Mutations in a minibinder against a DUF4410 domain-containing protein

The target was a DUF4410 domain-containing protein from Betaproteobacteria, or possibly one domain of it.

Target sequence: MSRIESSNSFRVQGPVASIADLAKDKPGFVLPATPEQVAELQLREAQMQAREAAAVRHARDNPDRVYAQIVTNGEVVATVYASGAAGTVHKLGVKLTQDGYGLPLATTRLAELSKATGGEIVYAKGPVAAPAPLMESDLPQVTARGLNDMVQDFEWALARARMEGGAEGKA

Starting binder sequence: MEGRAEELFRELLKAARRAVERIFRAAHGPRPPGRREYVTPEVRRLMRWFEEEARRRVSLALALRRR

A model of the two together, with the target as the first chain:
């Protein structure tokens, strides 16, 4: 099976939805944004994309190995990774422990999934170590002036539009 | 008319969740046949950050339609 993923598959294909684009397309949706507001929205979108790309890069540089699997009737129904991440084939209606990292979390979640499925635990061969966890320092910084300032600017524009419009009717 | 804002919100939330799915697959390889993925706390914090940023940007757009 081809691994397109090994060749920069973490790049986002196609445009990420943009509030600025939607505002142009739906005139009754928002008041006209100033160029500065549009630029701020575009900056925030770029920051989100940069943080995703950094997280994807960290994940590829620190692959997470299988710690154990749960087998029922000859089929794998759950996989638990050394970081404590897990995946199940079906919805189980069980909430797993959400605190911790690495083998302590993996061990705890494995026990929870074993109980929920009734399946047999099959451990990976050999020693397994948790990868380095994603840290905030692995992610690009975001601007301190951000969304809150932009929201306040928009709320002032809204209040001004209401006063100047004065109309009983609403858009 | 008001349903347009909810559609925008859902689309931005979907994009945030797809970003988390890409991160998960980068760490674990091609998807095992899972309908449910359980992330670790640090990835969950990043997921919440993506969703909060999307919500704040949608809330800004919605504020201009308040009555």
């Amino acid at each position: 099976m081809s691994r397109i993923e090994s060749s920069n598959s973490f790049r986002v294909q196609g445009p990420v939805a943009s509030i600025a684009d939607l505002a142009k397309d739906k005139p009754g949706f928002v008041l006209p944004a100033t160029p500065e507001q549009v630029a701020e929205l575009q900056l925030r979108e770029a920051q989100m994309q940069a943080r995703e790309a950094a997280a994807v890069r960290h994940a590829r540089d620190n692959p997470d190995r299988v710690y154990a699997q749960i087998v029922t009737n000859g089929e794998v129904v759950a996989t638990v990774y050394a970081s404590g991440a897990a995946g199940t084939v079906h919805k189980l209606g069980v909430k797993l422990t959400q605190d911790g990292y690495g083998l302590p979390l993996a061990t705890t979640r494995l026990a929870e999934l074993s109980k929920a499925t009734g399946g047999e635990i099959v451990y990976a061969k050999g020693p397994v170590a948790a990868p380095a966890p994603l840290m905030e320092s692995d992610l690009p910084q975001v601007t301190a002036r951000g969304l809150n300032d932009m929201v306040q600017d928009f709320e002032w524009a809204l209040a001004r539009a209401r006063m100047e419009g004065g109309a009983e009717g609403k858009a | 008319m008001e349903g347009r804002a909810e559609e925008l919100f859902r689309e931005l939330l979907k994009a945030a969740r797809r970003a988390v799915e890409r991160i998960f697959r980068a760490a674990h390889g091609p998807r095992p046949p899972g309908r449910r993925e359980y992330v670790t706390p640090e990835v969950r914090r990043l997921m919440r950050w993506f969703e909060e940023e999307a919500r704040r940007r949608v809330s800004l757009a919605l504020a201009l339609r308040r009555r």

All structures here were predicted, and every binding outcome was computed from them rather than measured.

The first step, L64M, left predicted affinity about the same. Late in the binder's second helix, Leu64 had packed against target Val30 and Phe154, whereas methionine lay against Ala33 and Gln37. The exchange of partners brought no net gain, and the starting sequence remained the working design.

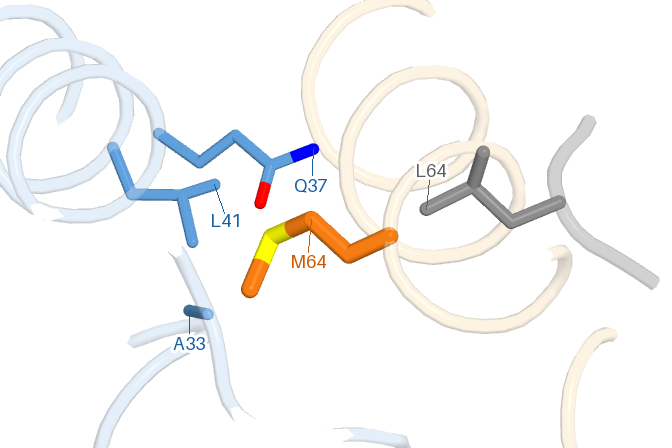
L64M near target Ala33, Gln37 and Leu41, with the old side chain gray, the new one orange and target residues blue. Only one of the repeated predictions is pictured each time, with dashes for its possible hydrogen bonds; the text goes by what most predictions agree on, which may be fewer bonds.

R4L/R36P was neutral in the calculation and was not kept. In the first helix, Leu4 preserved the arginine's contact with target Phe29 and added Lys26. In the binder's short strand, Pro36 lost a backbone hydrogen bond to target Thr88, as might be expected of a residue with no amide hydrogen. Binder Glu37 formed new hydrogen bonds to target Ala86 and Thr88, perhaps compensating.

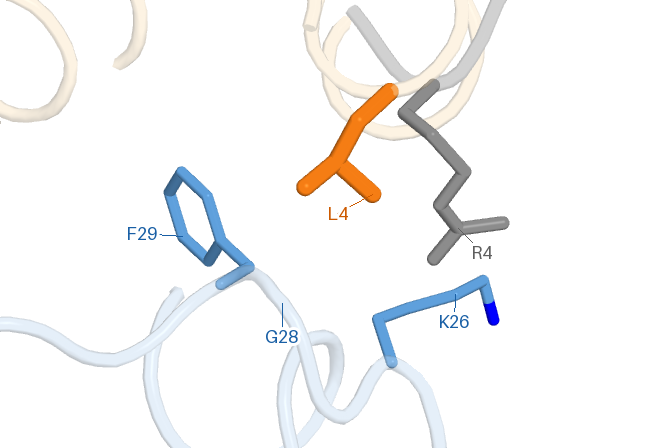
R4L with target Lys26, Gly28 and Phe29.

L62S made no appreciable difference to predicted affinity. Neither leucine nor serine at this second-helix position touched the target consistently, and leucine stayed.

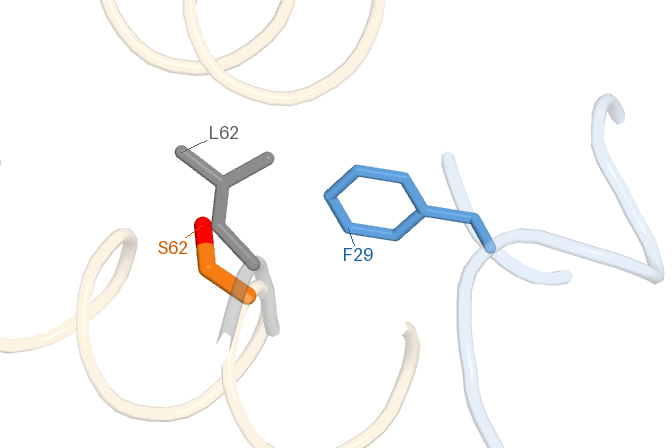
L62S with target Phe29.

E53K/R67V was expected to reduce affinity sharply and was discarded. Glu53, in the second helix, had formed a salt bridge with target Arg44. Lysine still packed on target Met48 but put a positive charge beside that arginine. At the binder's C-terminus, Val67 lost a backbone hydrogen bond to target Arg162, and the overall pose shifted. Charge repulsion was a plausible cause, although the two mutations were not tested separately.

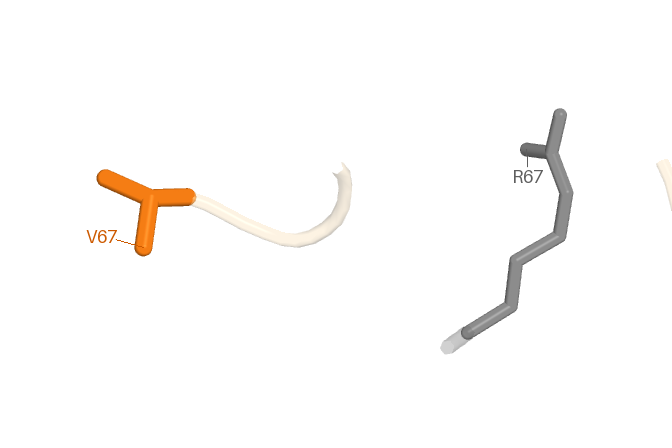
R67V, with no target residue near enough to be drawn.

With A19R, predicted affinity rose. Ala19, in the first helix, had simply rested against target Glu52. Arginine formed salt bridges with both Glu45 and Glu52 and packed on Met48, which lies between them on the same target helix. Its length and positive charge probably suited this pair of acids. The mutant became the working design.

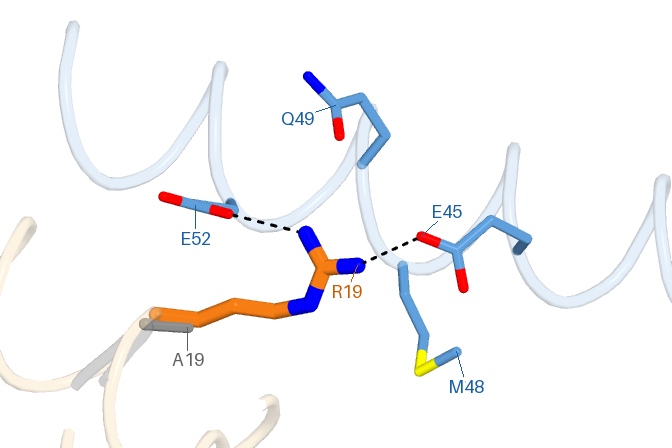
A19R with target Glu45, Met48, Gln49 and Glu52.

E11P had little effect on predicted affinity and was not adopted. Binder Glu11 had only grazed target Pro15, Val16 and Ala17, and proline made no lasting contact. The pose moved, but the calculation showed no clear penalty, despite proline's tendency to disrupt helices.

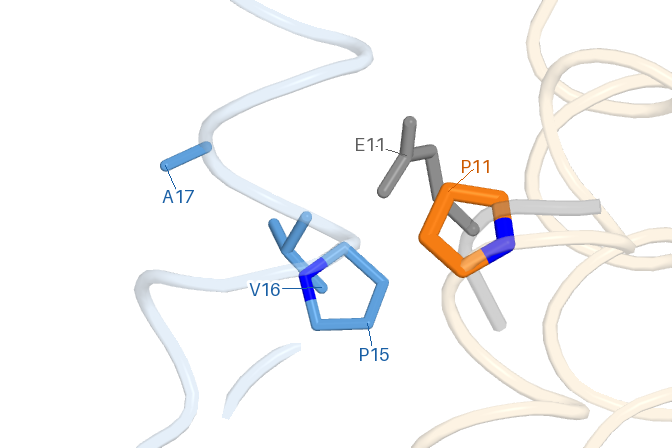
E11P with target Pro15, Val16 and Ala17.

The calculation strongly disfavored R19H/E53D, so the working design stood. Binder His19 still packed on target Met48 and hydrogen-bonded to Glu52, but both of the arginine's salt bridges were gone. Binder Asp53 retained the bridge to target Arg44 while losing contact with Met48, and the pose shifted. Both replacements were shorter, and histidine is usually uncharged, so lost reach, lost charge or both could have been responsible.

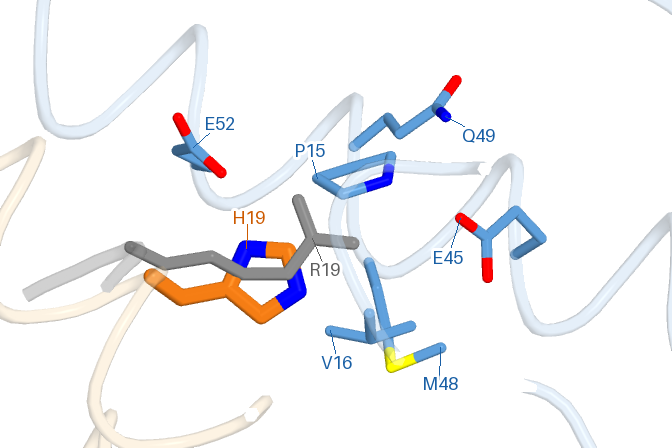
R19H with target residues including Glu45, Met48 and Glu52.

Predicted affinity held steady with R36I/A63R, which was not carried forward. In the strand, Ile36 kept the backbone hydrogen bond to target Thr88 and the packing on Lys91, while removing a positive charge from beside target Arg11 and Lys91. In the second helix, Arg63 packed on target Phe154, which alanine had hardly reached. Both changes looked helpful, and the loss of binder Ala27's contact with target Ala59 did not clearly explain the flat result.

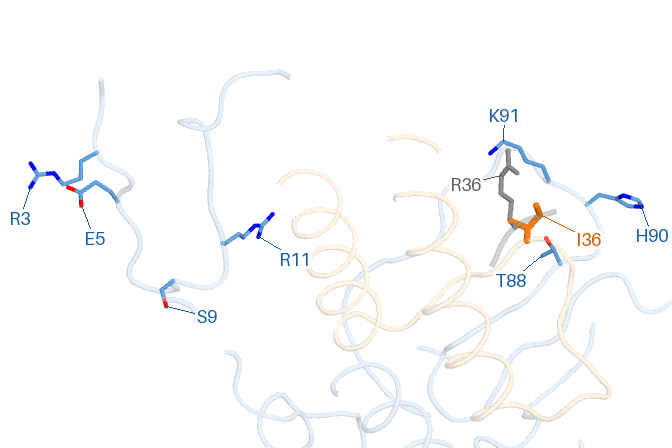
R36I with target residues including Arg11, Thr88 and Lys91.

R18S was neither favored nor disfavored by the calculation. Arg18, in the first helix, had leaned on target Val12, and serine had no stable partner. That contact appeared dispensable, though arginine was retained.

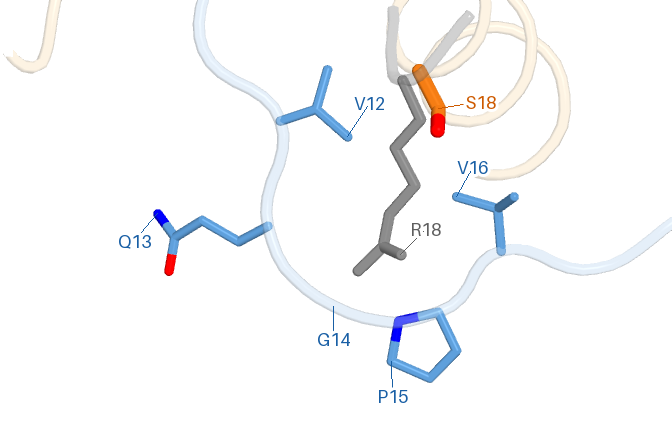
R18S with the target stretch from Val12 to Val16.

L8K/L64F left predicted affinity essentially unchanged and was set aside. In the first helix, Lys8 gave up leucine's hydrophobic contacts with target Leu22 and Phe29 and only brushed Val16. Binder Phe64 kept target Gln37 as a partner and exchanged Phe154 for Ile19 and Pro32. With the pose shifting too, gains and losses may have balanced.

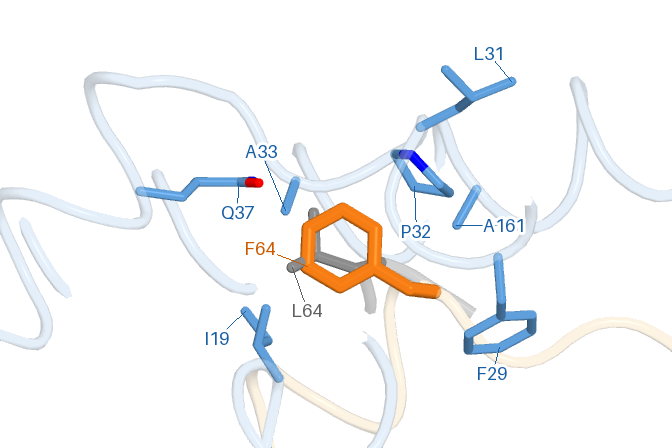
L64F with target residues including Ile19, Pro32 and Gln37.

For R4M, the computed affinity barely moved. Near the binder's N-terminus, methionine packed on target Phe29 as arginine had, although the pose changed. That contact seemed to need no positive charge, and the working design kept Arg4.

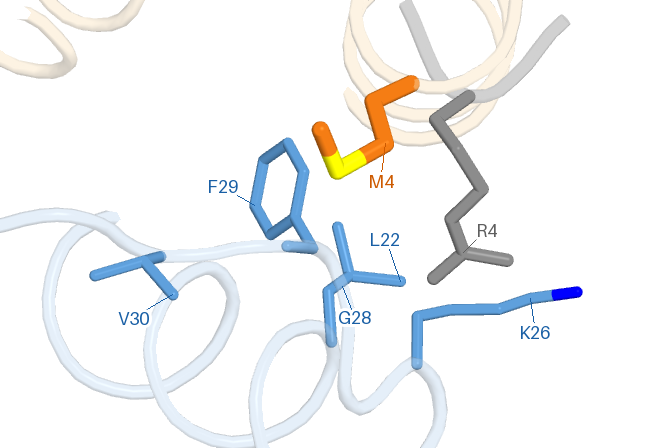
R4M with target residues including Leu22, Lys26 and Phe29.

P41A was also about neutral for predicted affinity and was not kept. Pro41, at the start of the binder's second helix, had packed against Asp99 and Gly100 in a target loop. Alanine lost both contacts and the pose shifted, suggesting that this packing contributed little.

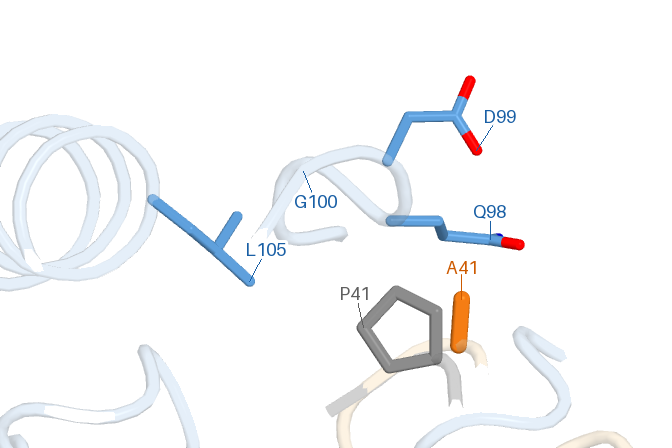
P41A with target Gln98, Asp99, Gly100 and Leu105.

E21Q/R67M produced no clear change in predicted affinity, and neither mutation was retained. In the first helix, Gln21 lost the glutamate's contact with target Val12. Binder Arg67 had only skimmed target Leu31 and Leu158 in this working design, and methionine found no consistent partner. This tolerance hinted that E53K had caused the earlier drop with E53K/R67V, though both the background and the replacement at position 67 differed.

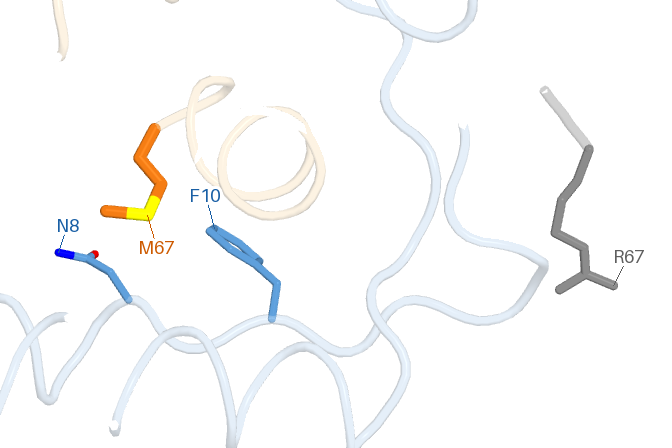
R67M with target Asn8 and Phe10.

A15V/R18T came out level with the working design in the calculation and was dropped. Both positions lie in the first helix. Val15 packed on target Val16 just as alanine had, while Thr18 traded packing on target Val12 for glancing contacts with Gln13 and Gly14. This target loop appeared fairly indifferent to the side chains facing it.

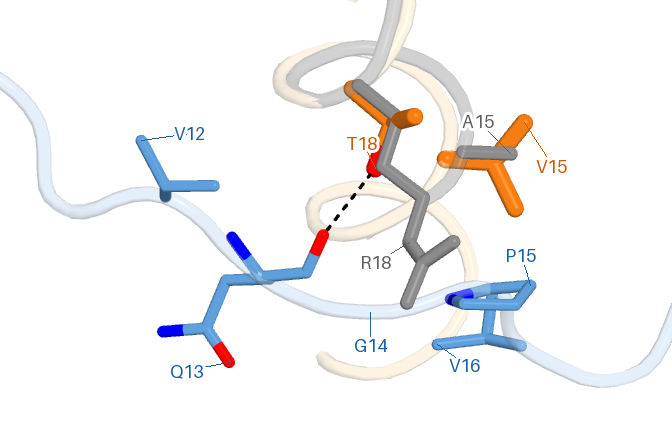
A15V and R18T with the target stretch from Val12 to Val16.

A27Y was not expected to alter affinity appreciably, and alanine stayed. Near the end of the first helix, Ala27 had packed on target Ala59 and made a backbone hydrogen bond with Asp64. Tyrosine packed on both and added packing and a hydrogen bond with target His58, but lost the backbone bond as the pose shifted. The extra contacts may merely have offset that loss.

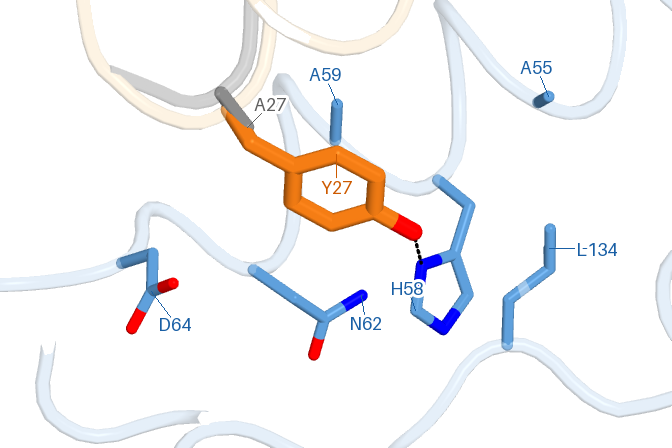
A27Y with target residues including His58, Ala59 and Asp64.

F24I/R35Y was expected to enhance affinity and became the working design. In the first helix, Phe24 had scarcely touched target Ala85 and Ala86, whereas isoleucine packed on target Ile4. In the loop before the binder's strand, Arg35 had made backbone hydrogen bonds with target Thr88 and Val89. Tyrosine instead packed on target Ser2, Gly87, Thr88 and Val89, hydrogen-bonded to the Gly87 backbone and paired its own backbone with that of target Arg3.

In the shifted pose, binder Val20 also met target Ile4 and binder Arg19 gained contact with target Gln49, while binder Ala27 lost its contacts with target Ala59 and Asp64. Closer engagement of the target's N-terminus was a likely source of the gain, but neither mutation could be credited alone.

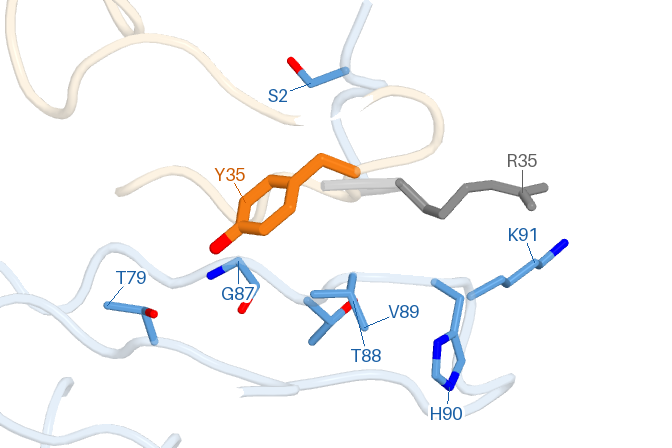
R35Y with target residues including Ser2, Gly87, Thr88 and Val89.

The best design overall carried A19R/F24I/R35Y. It was favored over the start by the calculation, and its interface was predicted with confidence.

Final binder sequence: MEGRAEELFRELLKAARRRVERIIRAAHGPRPPGYREYVTPEVRRLMRWFEEEARRRVSLALALRRR

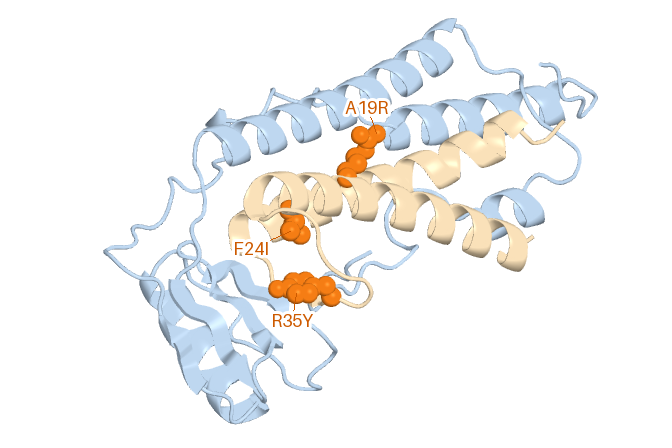
The whole final complex, with the target pale blue, the binder pale orange and side chains that differ from the start as orange spheres.

The predictions favored, most clearly, matching the charges along the target helix that carries Arg44, Glu45, Met48 and Glu52. A long, positive side chain at binder position 19 bridged both glutamates, and this was the only gain traced to a single mutation. Glutamate at binder position 53 both paired with target Arg44 and packed on Met48. Binder Arg22 and Arg57 added salt bridges to target Glu52 and Glu45, and binder Trp49 and Phe50 covered Met48, although these four were never varied.

The calculation also favored the combination of a branched hydrophobic residue at binder position 24, against target Ile4, and tyrosine at position 35, between the target's N-terminus and its Gly87–Val89 segment. Beside them, binder Arg36 and Tyr38 held target Thr88 and Ala86 through backbone hydrogen bonds. The changes to avoid were a positive charge facing target Arg44 and shorter side chains at positions 19 and 53, bearing in mind that both large predicted losses came from double mutants. The substitutions tried at binder positions 4, 8, 11, 15, 18, 21, 27, 36, 41 and 62–64, several only in pairs, left predicted affinity about the same, even when they added contacts.